Target, a DUF402 domain-containing protein from Micromonosporaceae: MVLLAAGRPWVAWWVGDPADRRLEIDVCLPPEITEAGWRYIDLELDPVLHERDSRVEIEDWDEYEQSCRNGWMSADEAKLAQSTAEDRAGALRRRDEPWQERGWQMLSQQT

Starting design, a 66-residue minibinder: MISAREAQKRAKKSLRGKSPREFYFAIDRVLERDDGLLFAPARFVGALPVGAPEDEVEEILRRIRQ

Co-folded model of the target and the binder:
């Protein structure tokens, strides 16, 4: 199950692993969306909420730092990635997302 | 069967050292559309490094439209 919108530099993923249910945010350049599909360019950082214990972390800092060192992201893209990851992690901790529970409800209806 | 998110992560690992990476997904259906937000099941189609040859990009786009 995924949530996305044009102009948002992130995509939300509900991962229904029975051992570790997670809401994962993929920080990215804003997705390109068509009627047939979508695509997005990954900016490395992944804020994650683990539903079992409500723990929030940002994953893949090492890949982010390597991408910066290699010049694969512009300075603006790197700032966007870090600010987006920190903003989304904060929202996950506060449970500010009104659709956060809805994604779980939709995922359960698909099984 | 692996999830679309797991398939994406495996493709990302296979492109290690070829960054930035672009991920491509198909929409088989939309479950909800609300104020510019789209909820959908995801079907992973493929990943390419940015700047990949146009024929490779077009091949992935053809698979999305099937």
């Amino acid at each position: 199950m995924v949530l996305l919108a044009a102009g948002r530099p992130w995509v939300a993923w509900w991962v229904g692993d029975p051992a570790d249910r997670r809401l994962e945010i993929d920080v990215c350049l804003p997705p390109e969306i068509t009627e047939a599909g979508w695509r997005y360019i990954d900016l490395e950082l992944d804020p994650v909420l683990h539903e079992r214990d409500s723990r929030v972390e940002i994953e893949d800092w090492d890949e982010y730092e390597q991408s910066c060192r290699n010049g694969w992201m512009s300075a603006d893209e790197a700032k966007l990635a870090q600010s987006t990851a920190e903003d989304r992690a904060g929202a996950l901790r506060r449970r500010d997302e009104p659709w956060q529970e809805r994604g779980w409800q939709m995922l359960s209806q698909q099984t | 069967m692996i999830s679309a998110r797991e398939a994406q992560k495996r493709a990302k690992k296979s492109l290690r050292g070829k960054s930035p990476r672009e991920f491509y997904f198909a929409i088989d259906r939309v479950l909800e559309r609300d104020d510019g937000l789209l909820f959908a099941p995801a079907r992973f189609v493929g990943a390419l490094p940015v700047g990949a040859p146009e024929d490779e990009v077009e091949e992935i786009l053809r698979r999305i439209r099937q």

The site centres on two target strands. The binder's first strand pairs with the target backbone from A36 to D42, and its second strand pairs with target V2 and L4, beside a nonpolar surface that includes target W13, W38, W99 and M106. The binder's first helix faces an acidic patch formed by target E24, D26, D42, E44, D46 and E63.

None of these binders has been made or tested, so every structure and binding effect is a prediction. Each design adds one edit to the running best, which is initially the starting design.

Under E22W, predicted binding to the target is about the same. Binder E22, on the first strand, lies against target R39, Y40 and I41 and forms a salt bridge with R39. Tryptophan covers the same residues and also reaches target E32, but gives up the salt bridge. Nearby, binder Y24 gains a hydrogen bond to target R39, while binder R21 loses its links to target D42 and E44. The gains and losses may cancel, and the edit is not kept.

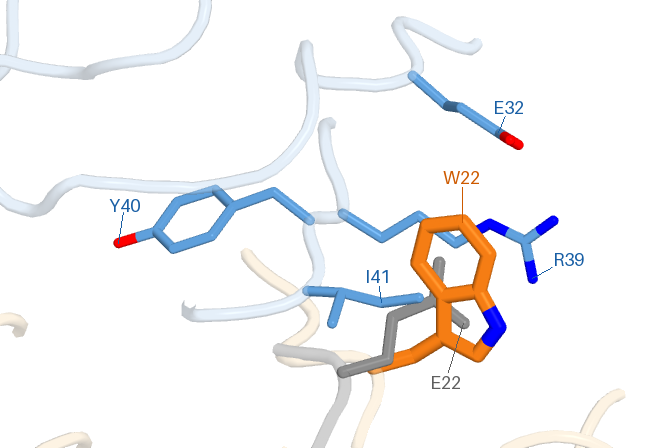
E22W beside target E32, R39, Y40 and I41, with the old side chain in gray, the new one in orange and target residues in blue. These views use one predicted model apiece and draw its polar contacts as dashes; the text follows the consensus of the predictions, so the two can differ.

Relative to the running best, the F23Q variant is predicted to reduce binding. Binder F23, also on the first strand, makes a backbone hydrogen bond with target Y40 and rests against Y40 and D42. Glutamine preserves the Y40 interactions but loses the D42 contact. A flexible polar side chain probably covers this surface less well than a flat ring does. F23 stays.

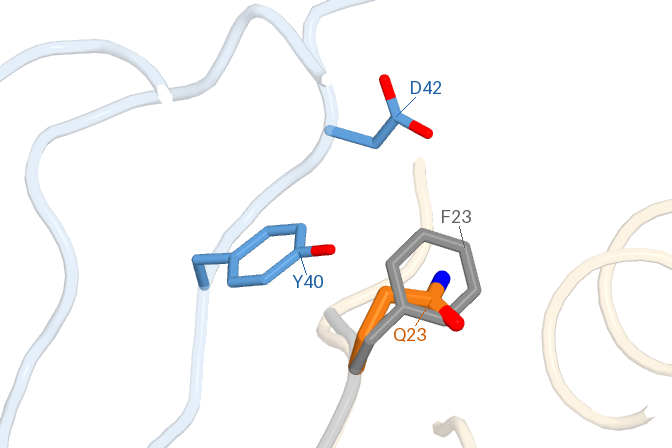
F23Q, with target Y40 and D42.

For the E22Q variant, the predicted verdict is an equivalent binder. The neutral amide still lies against target R39 and I41, but the salt bridge to R39 and the contact with Y40 are gone. This suggests that the charge pair contributes little overall, as is common where water competes for both partners. The edit is set aside.

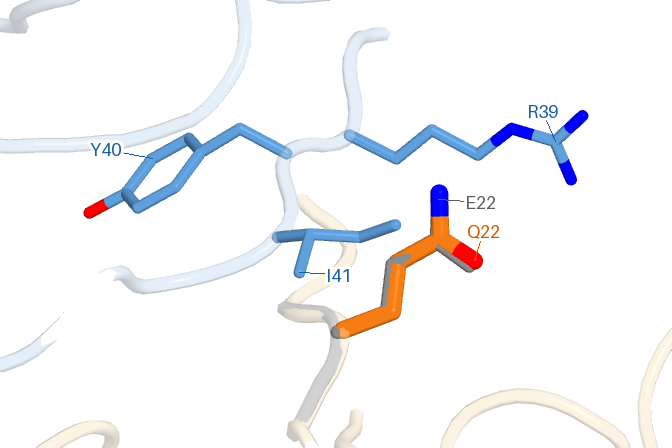
E22Q, with target R39, Y40 and I41.

Following Q8K, the binder is expected to bind about as strongly as before. Binder Q8, on the first helix, hydrogen-bonds to target D26 and Y40. Lysine instead forms salt bridges with target D26 and D42 and leans on Y40, while binder R5 sits less closely against target D26. One polar arrangement seems to substitute for another, and Q8 is retained.

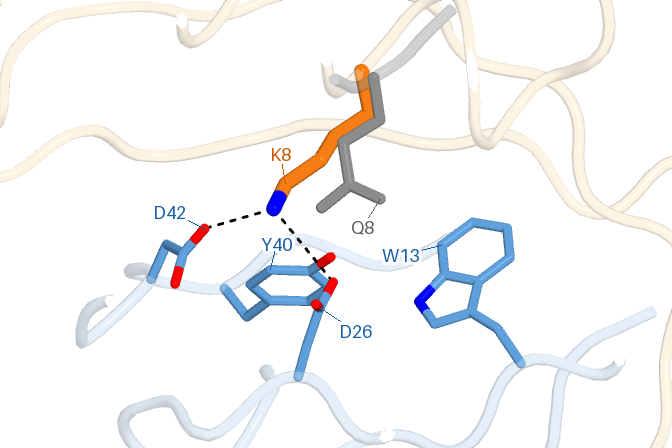
Q8K, with target W13, D26, Y40 and D42.

The R5K variant's predicted affinity for the target is maintained. From the first helix, binder R5 lies across target W13, V15 and D26 and pairs its charge with E24, D26 and D46. Lysine no longer reaches target D46, but keeps the contacts with W13 and V15 and the salt bridges to E24 and D26. A positive charge on a long aliphatic stem may be enough here. The running best is unchanged.

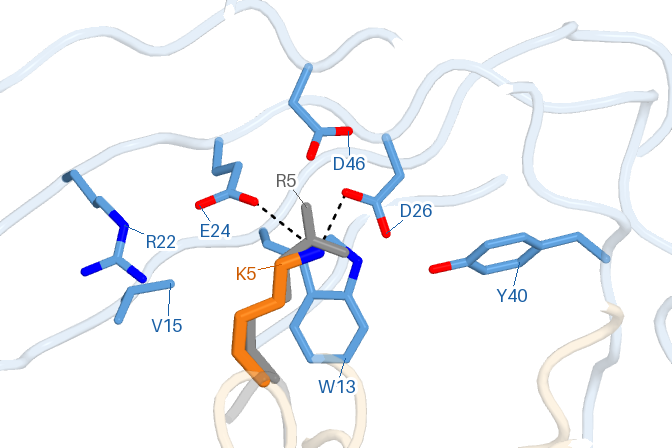
R5K, with target residues including W13, V15, E24, D26 and D46.

With V57I, the binder's modelled hold on the target is neither tighter nor looser. This position on the second helix only grazes target R39, whether it holds valine or isoleucine. The extra carbon finds no new contact across the interface, and the edit is not carried forward.

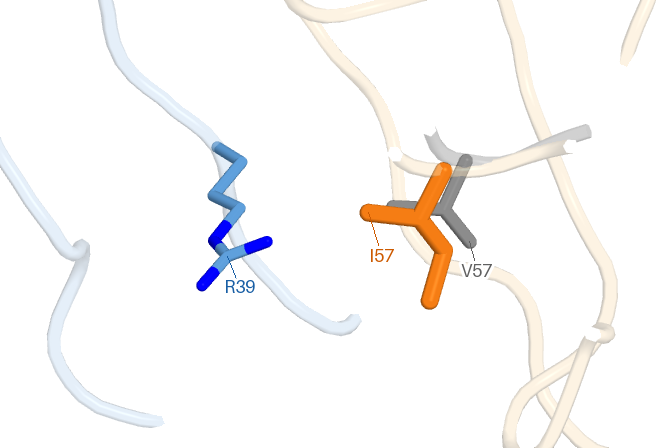
V57I, with target R39.

Under F23Y, computed binding is essentially unaffected. Tyrosine keeps the backbone hydrogen bond to target Y40 and stays against target D42, although its close packing with Y40 is lost. Set beside the glutamine design, this suggests that a ring reaching target D42 is the useful feature. Phenylalanine remains in place.

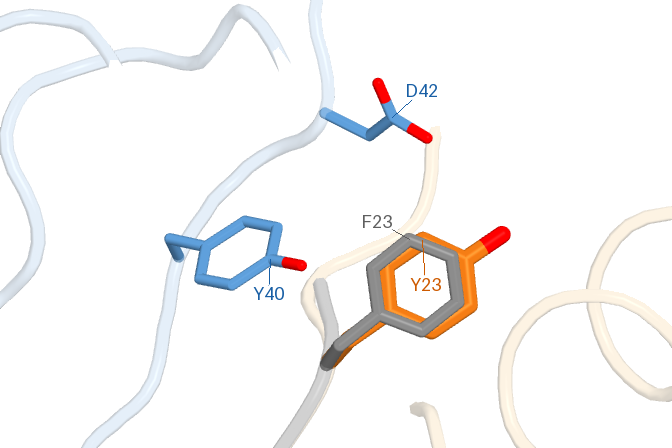
F23Y, with target Y40 and D42.

What the R21L variant does to predicted binding is improve it. Binder R21, at the start of the first strand, has a backbone hydrogen bond with target D42 and a salt bridge with target E44. Leucine keeps the backbone bond, loses the salt bridge and adds nothing new, so the contacts do not explain the gain. R21L is carried forward, and this design becomes the running best.

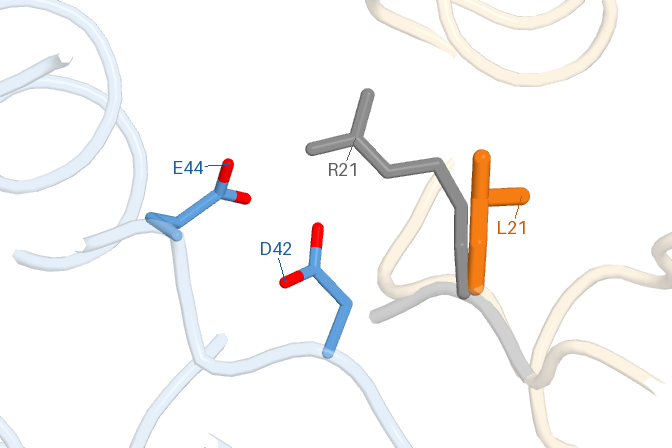
R21L, with target D42 and E44.

For the K12T variant, the predicted verdict is an impaired binder. Binder K12 extends from the first helix to form salt bridges with target D42, E44 and E63. Threonine is short and uncharged, and makes no lasting contact with the target. Binder Q8 also loses its hydrogen bonds to target D26 and Y40. Binder R16 picks up salt bridges to target D42 and E44, but apparently cannot make up the difference. K12 stays.

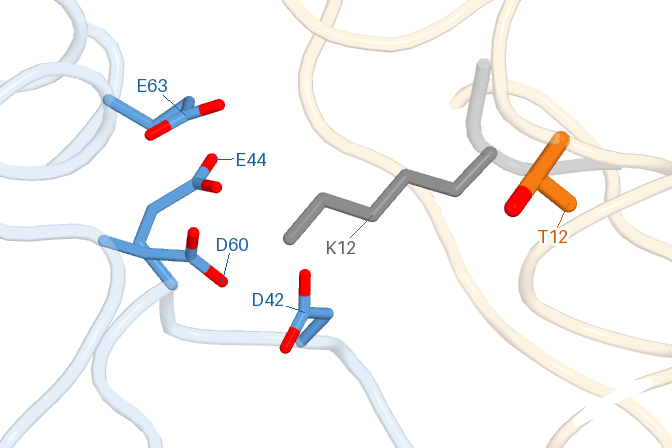
K12T, with target D42, E44, D60 and E63.

Following E22R, the binder is predicted to bind about as strongly as the running best. The salt bridge to target R39 gives way to a positive charge close to another positive charge, yet arginine still lies along target R39, Y40 and I41. Acidic, neutral, aromatic and basic side chains all fare alike at this position, so its charge appears to matter little. The edit is not adopted.

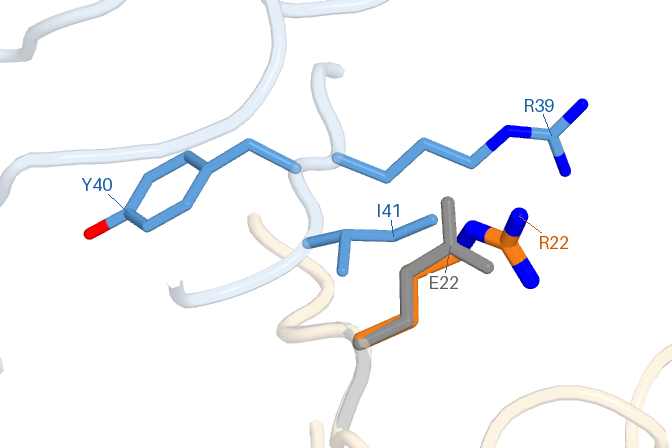
E22R, with target R39, Y40 and I41.

The I27W variant's computed affinity is about unchanged. Binder I27, on the first strand, pairs with the backbone of target A36 and covers A36, G37 and W38. Tryptophan keeps all of this, reaches target L4 and hydrogen-bonds to the backbone of target T34. Among the shifts elsewhere, binder L38 loses its packing against target L4, so the larger ring may partly take over a neighbour's contact. I27 is retained.

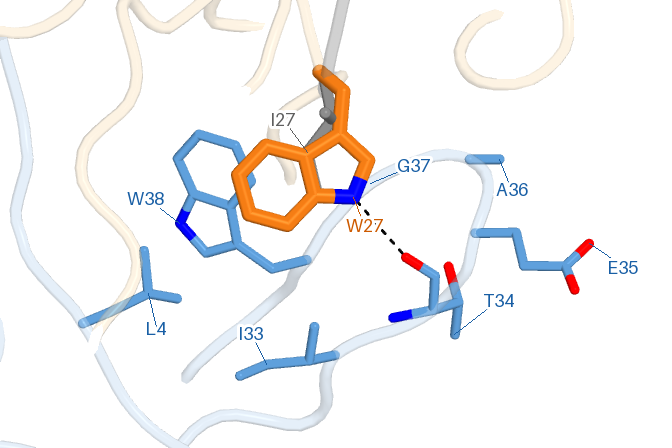
I27W, with target L4 and the stretch from I33 to W38.

With F23V, the binder's predicted hold on the target is looser. Valine keeps the backbone bond and the contact with target Y40 but falls short of target D42, and binder K12 loses its salt bridge to target E63. Valine generally suits a strand, so the likelier problem is the missing ring, as with glutamine. The edit is dropped.

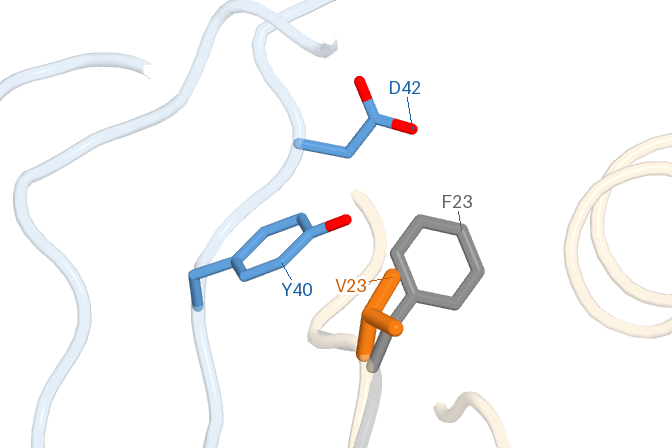
F23V, with target Y40 and D42.

Under L38R, predicted binding is worse. Binder L38, on the second strand, both pairs with the backbone of target L4 and nestles against that residue. Arginine keeps the backbone bond but lies against target I33 instead. The contacts of binder I27 with target A36 and of binder L37 with target R8 also disappear. A charged side chain is probably a poor replacement in this leucine-to-leucine contact, and L38 stays.

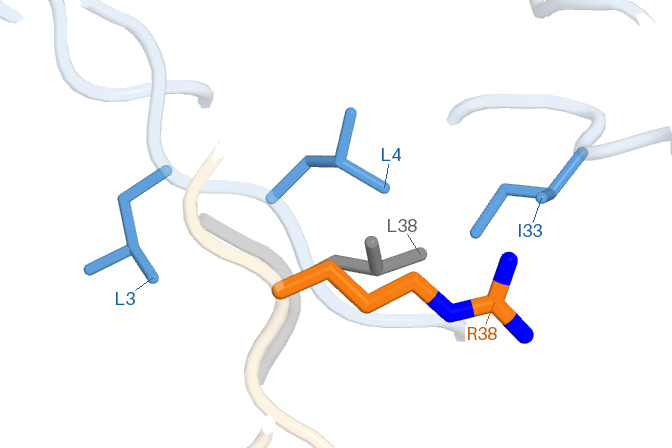
L38R, with target L3, L4 and I33.

Relative to the running best, the P41L variant is predicted to improve binding. Binder P41, on the second strand, only brushes target M1, W38 and Q110, whereas leucine settles against M1 and Q110. The added packing may account for the gain, and removing proline may also let the strand take a more regular shape. Some contacts lapse, including binder F39 with target W14, while binder R16 gains a salt bridge to target E63. P41L joins R21L in the running best.

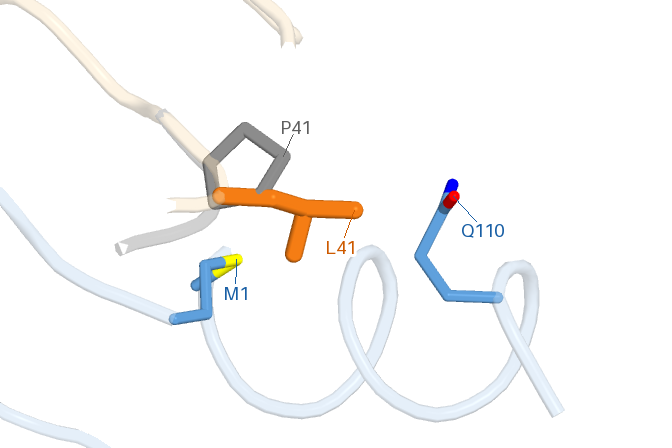
P41L, with target M1 and Q110.

For the P20L variant, the predicted verdict is an improved binder. Binder P20, in the loop before the first strand, touches target W72. Leucine keeps that contact and extends to target I41, E44 and M73, plausibly filling a largely nonpolar patch that proline leaves uncovered. Binder R16 also shifts, trading its salt bridge with target E63 for one with E44 and for hydrogen bonds to Q66 and the E63 backbone. Either effect could contribute. P20L is added to the running best.

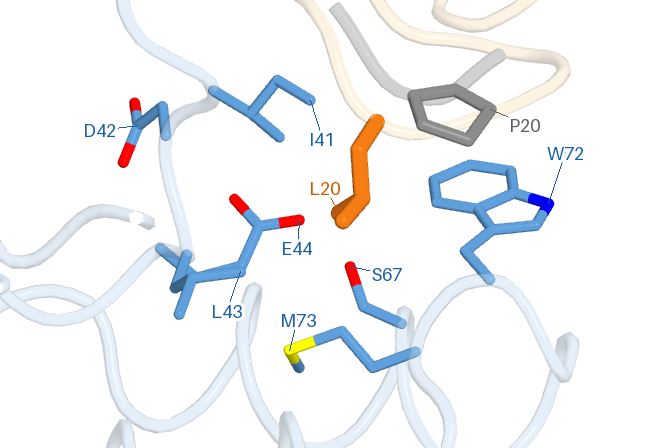
P20L, with target residues including I41, E44, W72 and M73.

Following F23Y, now made on the updated running best, the binder is expected to bind about as strongly as before. Tyrosine keeps the backbone bond to target Y40 and the contact with D42, and adds packing against Y40 and a hydrogen bond to D42. However, binder Q8 loses its hydrogen bonds to target D26 and Y40, which may offset those additions. The edit is not kept.

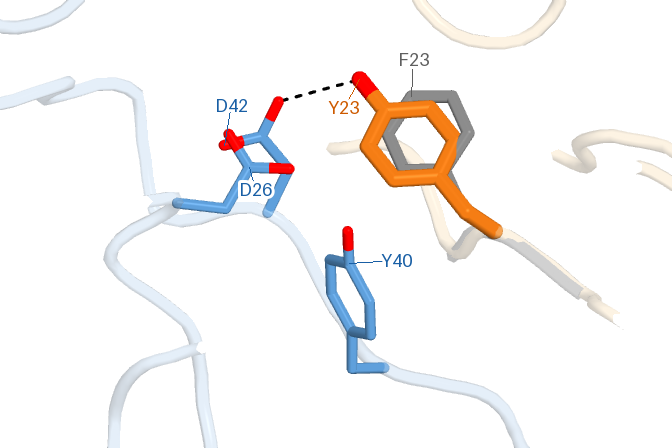
F23Y, with target D26, Y40 and D42.

The best design overall is P20L/R21L/P41L. It is predicted to bind far better than the starting design, and its interface is modelled with confidence.

Final sequence: MISAREAQKRAKKSLRGKSLLEFYFAIDRVLERDDGLLFALARFVGALPVGAPEDEVEEILRRIRQ

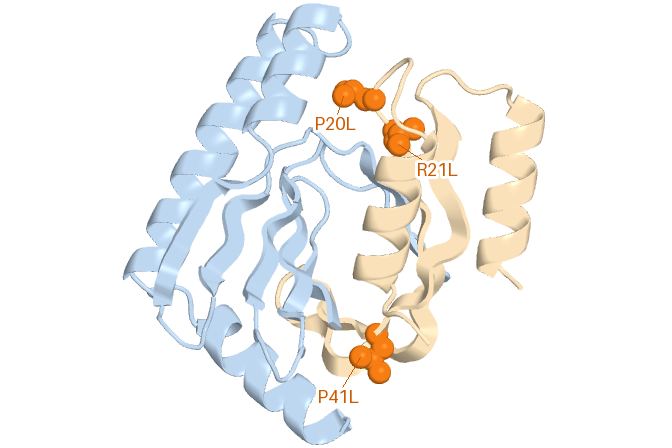
The whole final complex, with the target in pale blue, the binder in pale orange and the side chains of P20L/R21L/P41L as orange spheres.

The predictions favor a binder that pairs with both target strands, through the backbones of binder positions 21, 23, 25 and 27 on one side and 38 and 40 on the other. Around that frame they favor leucine at binder position 20, against target I41, W72 and M73, at 38, against target L4, and at 41, against target M1 and Q110. Leucine is also preferred to arginine at binder position 21, for no evident structural reason. Binder position 23 does best with an aromatic ring that reaches target D42, either phenylalanine or tyrosine. Binder F25 and F39 lie against target tryptophans, though no design tests their importance.

At the acidic patch, the predictions favor a long, positive side chain such as lysine at binder position 12, and accept arginine or lysine at 5 and glutamine or lysine at 8. Binder position 22 tolerates very different side chains, and extra bulk at 27 or 57 brings no predicted benefit. The edits to avoid are those that remove the ring at 23, put a short neutral residue at 12, or replace the leucine at 38 with a charged residue such as arginine.